The starting design is a nanobody bound, in its modelled pose, to a resolvase/invertase-type recombinase catalytic domain-containing protein from Nocardiopsis. Nothing here has been assayed: every structure and every effect on binding is a model's prediction.

Target sequence: MTPLASRPLAYGYMRIIGVGDRFRMTLLHRQMSAFARGQEFTLGQVFVEVPTCRESSFERLVSRLKQGDATELIVPTLDHFTRFPSLQEGVVAQIEALGVTVWVVGD

Starting nanobody: EVQLVESGGGLVQPGRSLTLSCAASGFTIDNYIMGWYRQAPGKQRELVAAILNEATAYADSVKGRFTISRDNAKNSIYLQMNSLRPEDTALYYCAADIIGSGARYWGQGTQVTVSS

Backbone model:
Amino acid sequence: MTPLASRPLAYGYMRIIGVGDRFRMTLLHRQMSAFARGQEFTLGQVFVEVPTCRESSFERLVSRLKQGDATELIVPTLDHFTRFPSLQEGVVAQIEALGVTVWVVGD
Amino acid sequence: EVQLVESGGGLVQPGRSLTLSCAASGFTIDNYIMGWYRQAPGKQRELVAAILNEATAYADSVKGRFTISRDNAKNSIYLQMNSLRPEDTALYYCAADIIGSGARYWGQGTQVTVSS
Repeated sequence: MTPLASRPLAYGYMRIIGVGDRFRMTLLHRQMSAFARGQEFTLGQVFVEVPTCRESSFERLVSRLKQGDATELIVPTLDHFTRFPSLQEGVVAQIEALGVTVWVVGD
Repeated sequence: EVQLVESGGGLVQPGRSLTLSCAASGFTIDNYIMGWYRQAPGKQRELVAAILNEATAYADSVKGRFTISRDNAKNSIYLQMNSLRPEDTALYYCAADIIGSGARYWGQGTQVTVSS
């Protein structure tokens, strides 16, 4: 087991919408936490996108990833970036160009 | 300050081609999912094509006939529409999607009419 102080730092990213958003956010966060523990990552901030808000959590995530503190990004599914499968790979490629590995929990 | 300006619409006969252009200002298109949407009278607006870097997506109804492209130097996207059909008649909108959020900037639209 990797010591906690040496574990890679992971951020999370998720999108929520609709009624019951608080419950869904809690569920997804617990799934990400369990995944991070299984990979021996330290889970840091989870960035939450609210589509009706003009402020972009994705842009904040990218800005934070450029600081170089985190090497891992955890998402529930790639649909949280965009629902178009062919564009999902484009988003993953952009993030990986920053030196960050993208992990999908719901695989 | 953000603007998307479409051009290239018009009236064409079935089977002909048109090229739509969309020039963006106030932001650079590299970090956005850029797309073309269309809306026929009485219908909901629907995705036609979208592009992020080299990755593209198309509605099933236009695959093989329409091609989306981008020119980062001109901060523009294009839609090449071949083999046009009457059912392609719609107001075509350029859009810029923020990844993840679904927040979009929209153009005013350009009309495409395919008259049999």

Residues are numbered sequentially along each chain, not by an antibody scheme. The nanobody's Ile33 (CDR1) and Ala55 (CDR2) rest on target Leu87, in a helix where its Leu52 also meets Gly90 and Val91 and its Thr56 backbone hydrogen-bonds to Ser86. Its Leu47 and Ala57 cover target Phe84 in the preceding loop. In CDR3, Ile99 lies against target Phe58, Phe81 and Val91, Gly100 hydrogen-bonds to target Arg15 and Phe81, and Ser101 touches target Glu49. Each variant is made from and compared with the baseline, the best design so far.

What does Ile33→Thr do in CDR1? Predicted affinity decreases sharply. Isoleucine lies against target Leu87, whereas the threonine variant cannot be placed with confidence. A smaller, more polar side chain probably makes a poor partner for leucine.

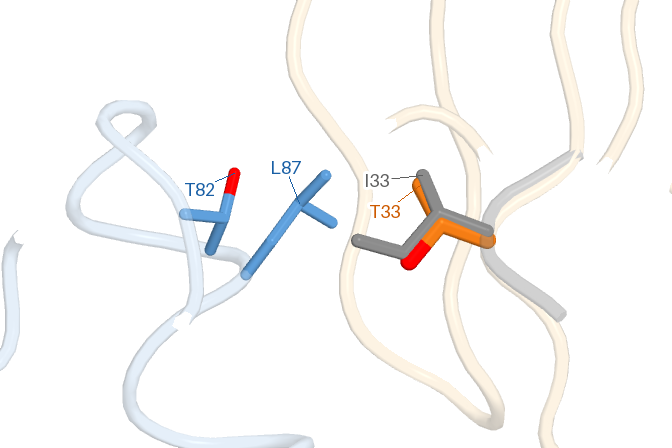
Ile33→Thr near target Thr82 and Leu87, with the variant laid onto the baseline pose, the old side chain gray, the new one orange and target residues blue. These views use one predicted model apiece and draw its polar contacts as dashes; the discussion ignores those that don't recur across predictions.

How does Ala50→Tyr fare in CDR2? It decreases predicted affinity. Alanine only grazes target Leu87, and tyrosine yields no reliable pose. A light contact need not mean spare room, and the ring may simply not fit.

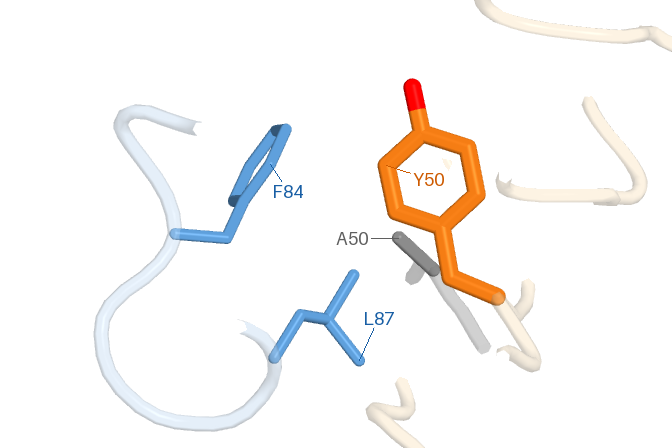
Ala50→Tyr beside target Phe84 and Leu87.

What about Ala103→Arg in CDR3? Predicted affinity increases, and this variant becomes the baseline. Alanine has no consistent partner, while arginine lies against target Arg54 and hydrogen-bonds to the backbone of both Cys53 and Arg54. Its length and hydrogen-bond donors plausibly bring this target loop within reach.

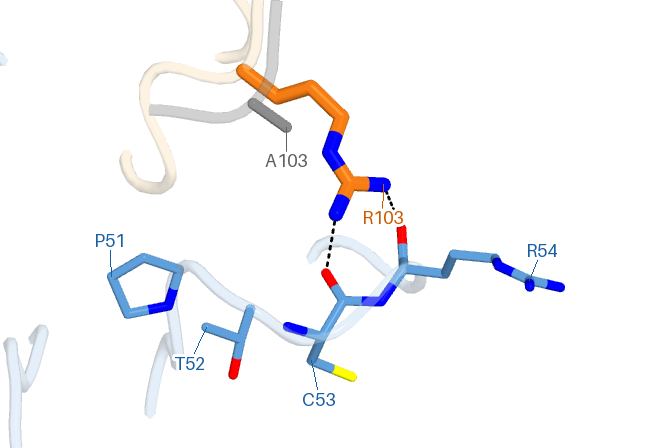
Ala103→Arg with target Pro51, Thr52, Cys53 and Arg54.

Does Asn53→Gln in CDR2 make a difference? Predicted affinity is about the same, so asparagine stays. Both amides merely brush target Gly90 and Gln94, and the extra methylene finds nothing new.

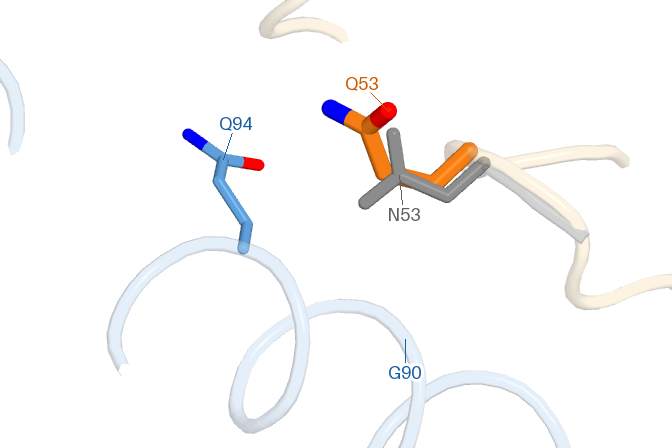
Asn53→Gln near target Gly90 and Gln94.

What follows from Ala55→Phe, in the same loop? An increase in predicted affinity, so Phe55 is carried forward. Alanine touches target Leu87, while the ring lies over Glu89 and Gly90. Glycine leaves a helix surface exposed, which likely suits a flat aromatic group. The backbone of nanobody Asp30 also gains a hydrogen bond to target Gln94, which may contribute.

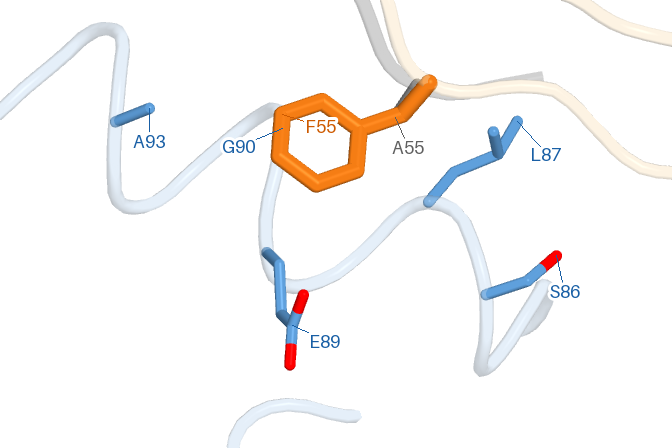
Ala55→Phe with target Ser86, Leu87, Glu89, Gly90 and Ala93.

And Ala57→Glu, two residues along? Predicted affinity increases, and Glu57 joins the baseline. Alanine by now only skims target Ser86 and Leu87. Glutamate rests on target Phe84 and Ser86 and hydrogen-bonds to the Ser86 backbone. That residue is near the start of a helix, where free backbone NH groups often welcome a carboxylate, a likely reason for the gain. Nanobody Thr56 loses its bond to Ser86, while Ala50 and Phe55 gain contact with target Phe84 and Leu87, respectively.

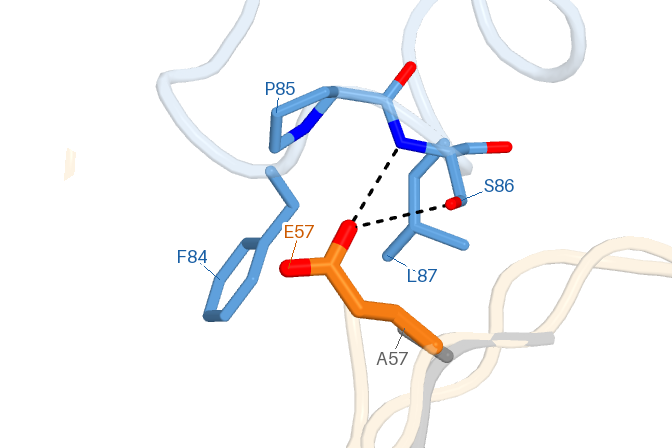
Ala57→Glu beside target Phe84, Pro85, Ser86 and Leu87.

What happens between those positions, with Thr56→Ile? Predicted affinity holds roughly steady, and the baseline stands. Either side chain only grazes target Ser86 and Leu87, so the added hydrophobic surface apparently has little to bury itself against.

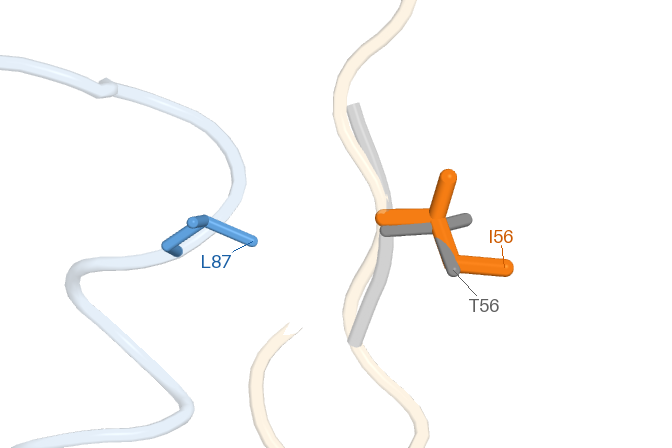
Thr56→Ile near target Leu87.

How does the design respond to Gly100→Pro in CDR3? With a large decrease in predicted affinity. Glycine's backbone hydrogen-bonds to target Arg15 and to the backbone of Phe81, while proline gives no dependable pose. Proline lacks a backbone NH and restricts the chain's angles, and either could spoil so close an approach.

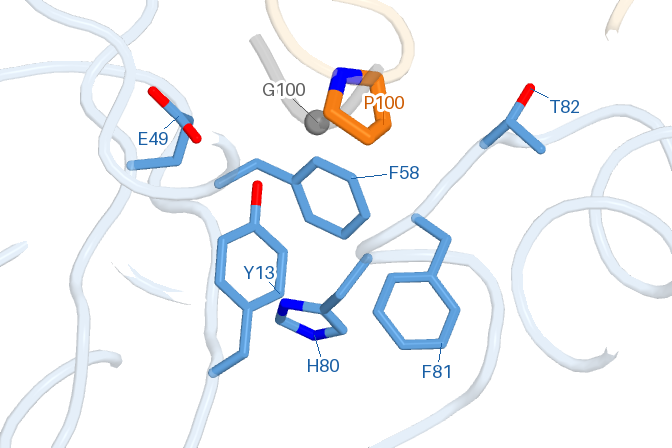
Gly100→Pro among target Tyr13, Glu49, Phe58, His80, Phe81 and Thr82.

Where does Glu57→Leu take us in CDR2? Predicted affinity decreases. Leucine still meets target Phe84 but gives up the packing and hydrogen bond at Ser86, and nanobody Ala50 and Phe55 lose their respective contacts with target Phe84 and Leu87. Nanobody Arg103 regains a bond to the target Cys53 backbone, which comes and goes between models. Hydrophobic contact alone seems unable to replace the carboxylate.

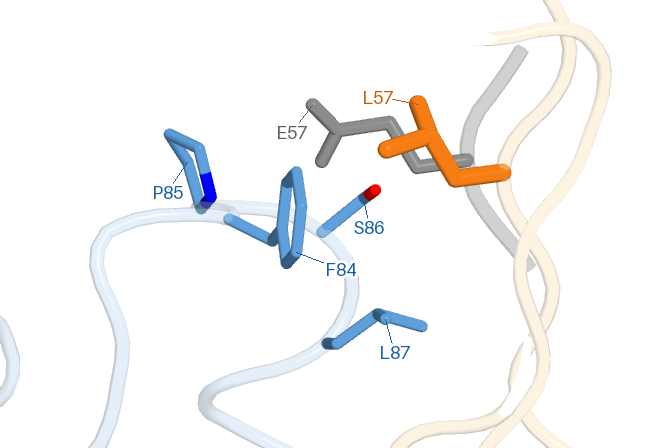
Glu57→Leu with target Phe84, Pro85, Ser86 and Leu87.

What would you expect of Ile98→Ser in CDR3? Predicted affinity is essentially unchanged, and Ile98 is kept. A faint contact with target Ser56 disappears, and nanobody Arg103 again bonds to target Cys53. Position 98 appears to bear little of the load.

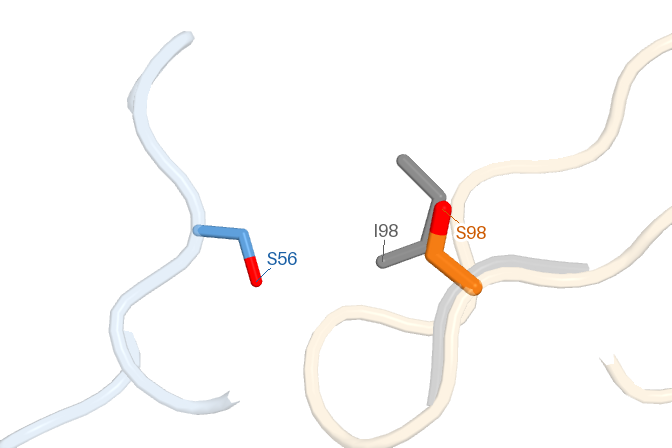
Ile98→Ser near target Ser56.

Back in CDR1, what comes of Ile33→Pro? Predicted affinity decreases steeply. In the current baseline, isoleucine spans target Thr82, Phe84 and Leu87, whereas proline scarcely reaches Leu87. Nanobody Asp30, Ala50 and Phe55 also lose their respective contacts with target Gln94, Phe84 and Leu87, though the Arg103 bond returns. Together with threonine, this suggests a need for hydrophobic bulk here.

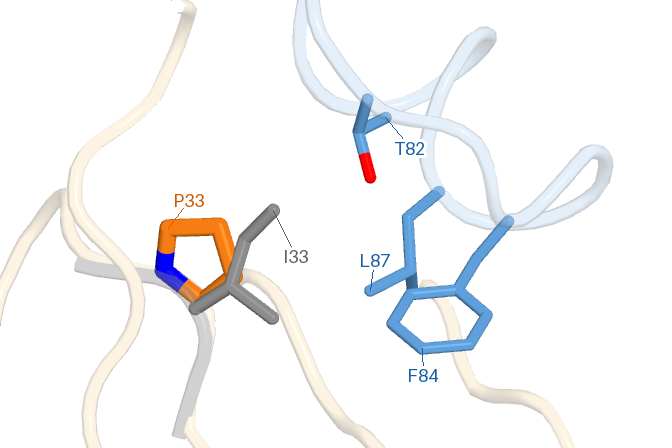
Ile33→Pro beside target Thr82, Phe84 and Leu87.

How does Ile99→Phe compare in CDR3? The decrease in predicted affinity is large. Like isoleucine, the ring meets target Phe58 and Val91, and it also reaches Gln94, which loses its hydrogen bond to nanobody Asp30. The contacts alone do not explain so big an effect, although the ring may crowd a site that fits isoleucine.

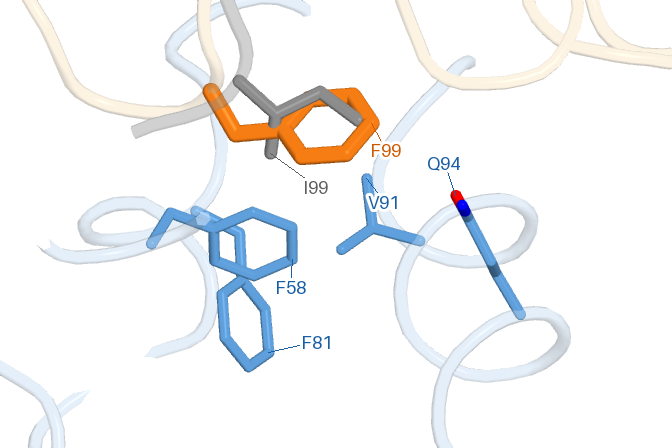
Ile99→Phe among target Phe58, Phe81, Val91 and Gln94.

What is the effect of Ser101→Phe, further along CDR3? It greatly decreases predicted affinity. Serine sits against target Glu49, with its backbone hydrogen-bonded to Arg15. Phenylalanine instead leans on target Arg15 and Pro51, and nanobody Asp30 loses its bond to target Gln94. A bulky ring in this charged spot probably pushes the backbone out of position.

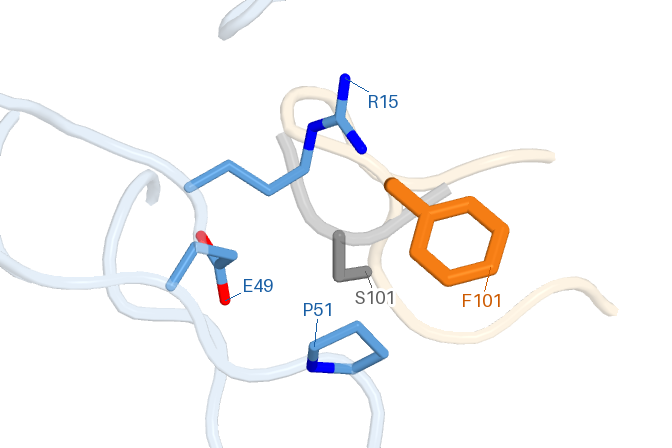
Ser101→Phe with target Arg15, Glu49 and Pro51.

What if the mutation is Gly100→Arg? Predicted affinity decreases markedly. Glycine's bonds to target Arg15 and Phe81 are gone, and the nanobody takes a different pose, with arginine forming a salt bridge to target Asp79. The original arrangement presumably cannot house the side chain, and the new ion pair does not make up for that.

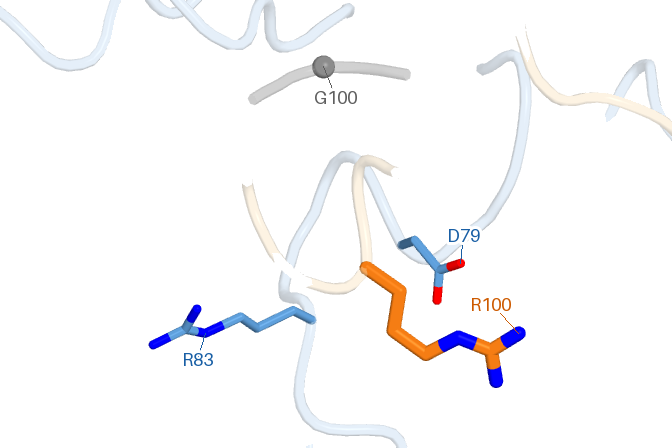
Gly100→Arg near target Asp79 and Arg83, with the baseline nanobody laid onto the new pose.

And Gly100→Leu? Here too, predicted affinity decreases sharply. No trustworthy pose replaces the one in which glycine bonds to target Arg15 and Phe81. With cyclic, charged and hydrophobic replacements all costly, the likeliest requirement is glycine's small size or backbone freedom.

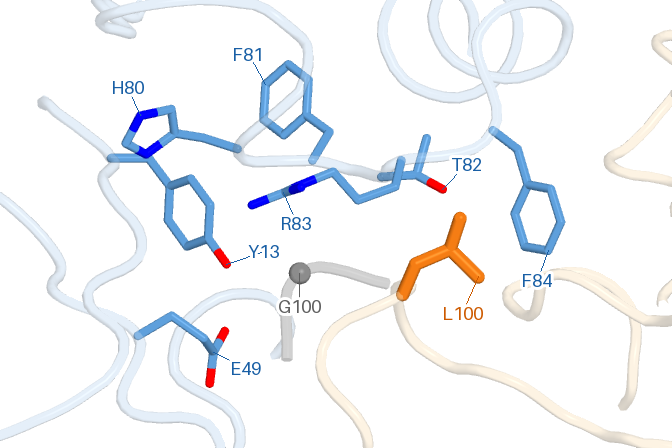
Gly100→Leu laid onto the baseline pose, with target Tyr13, Glu49 and His80 through Phe84.

How does Glu57→Trp turn out in CDR2? Predicted affinity decreases. Tryptophan covers target Phe84 and Leu87 but lacks glutamate's bond to the Ser86 backbone. Nanobody Thr56 recovers its bond to Ser86 and Phe55 reaches target Ala93, yet nanobody Ile33 and Ala50 lose target Phe84, and Asp30 loses target Gln94. As with leucine, the missing carboxylate and disturbed neighbors are plausible causes.

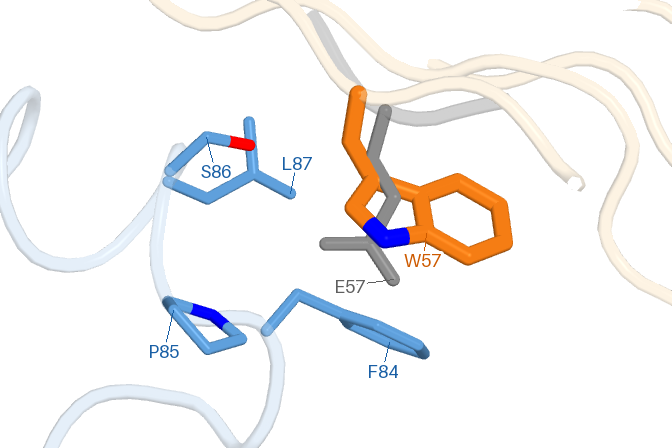
Glu57→Trp beside target Phe84, Pro85, Ser86 and Leu87.

What does Thr56→Ala do next door? It leaves predicted affinity about level, and threonine remains. Alanine brushes target Ser86 and Leu87 just as threonine does, so this side chain seems to matter little.

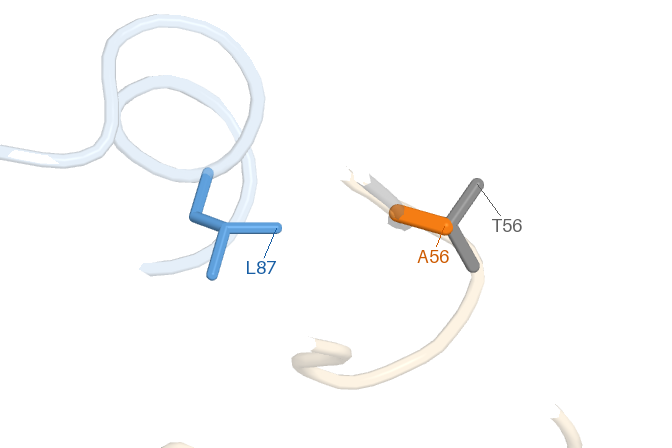
Thr56→Ala near target Leu87.

The best design overall carries Ala55→Phe, Ala57→Glu and Ala103→Arg. Its predicted affinity is far above that of the start, and its interface is modelled with confidence.

Final nanobody: EVQLVESGGGLVQPGRSLTLSCAASGFTIDNYIMGWYRQAPGKQRELVAAILNEFTEYADSVKGRFTISRDNAKNSIYLQMNSLRPEDTALYYCAADIIGSGRRYWGQGTQVTVSS

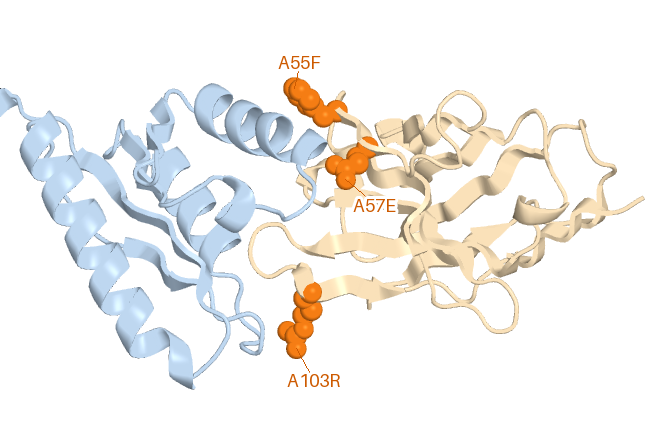
The final complex, with the target pale blue, the nanobody pale orange and the side chains that differ from the start as orange spheres.

What, then, does this target want from a binder? The predictions favor hydrophobic cover from target Phe84 to Val91, supplied by nanobody Ile33, Leu47, a small Ala50, Leu52 and an aromatic Phe55, together with a glutamate at 57 that bonds to the target Ser86 backbone. In CDR3 they favor isoleucine at 99 against target Phe58 and Val91, glycine at 100 for backbone bonds to target Arg15 and Phe81, and a small polar serine at 101. Arginine at 103 is also favored, although its contacts are not a steady part of the final interface.

Nanobody positions 53, 56 and 98 tolerate the mutations tried. The predictions argue against replacing Gly100, placing rings at 50, 99 or 101, shrinking Ile33, or trading the carboxylate at 57 for a hydrophobic group.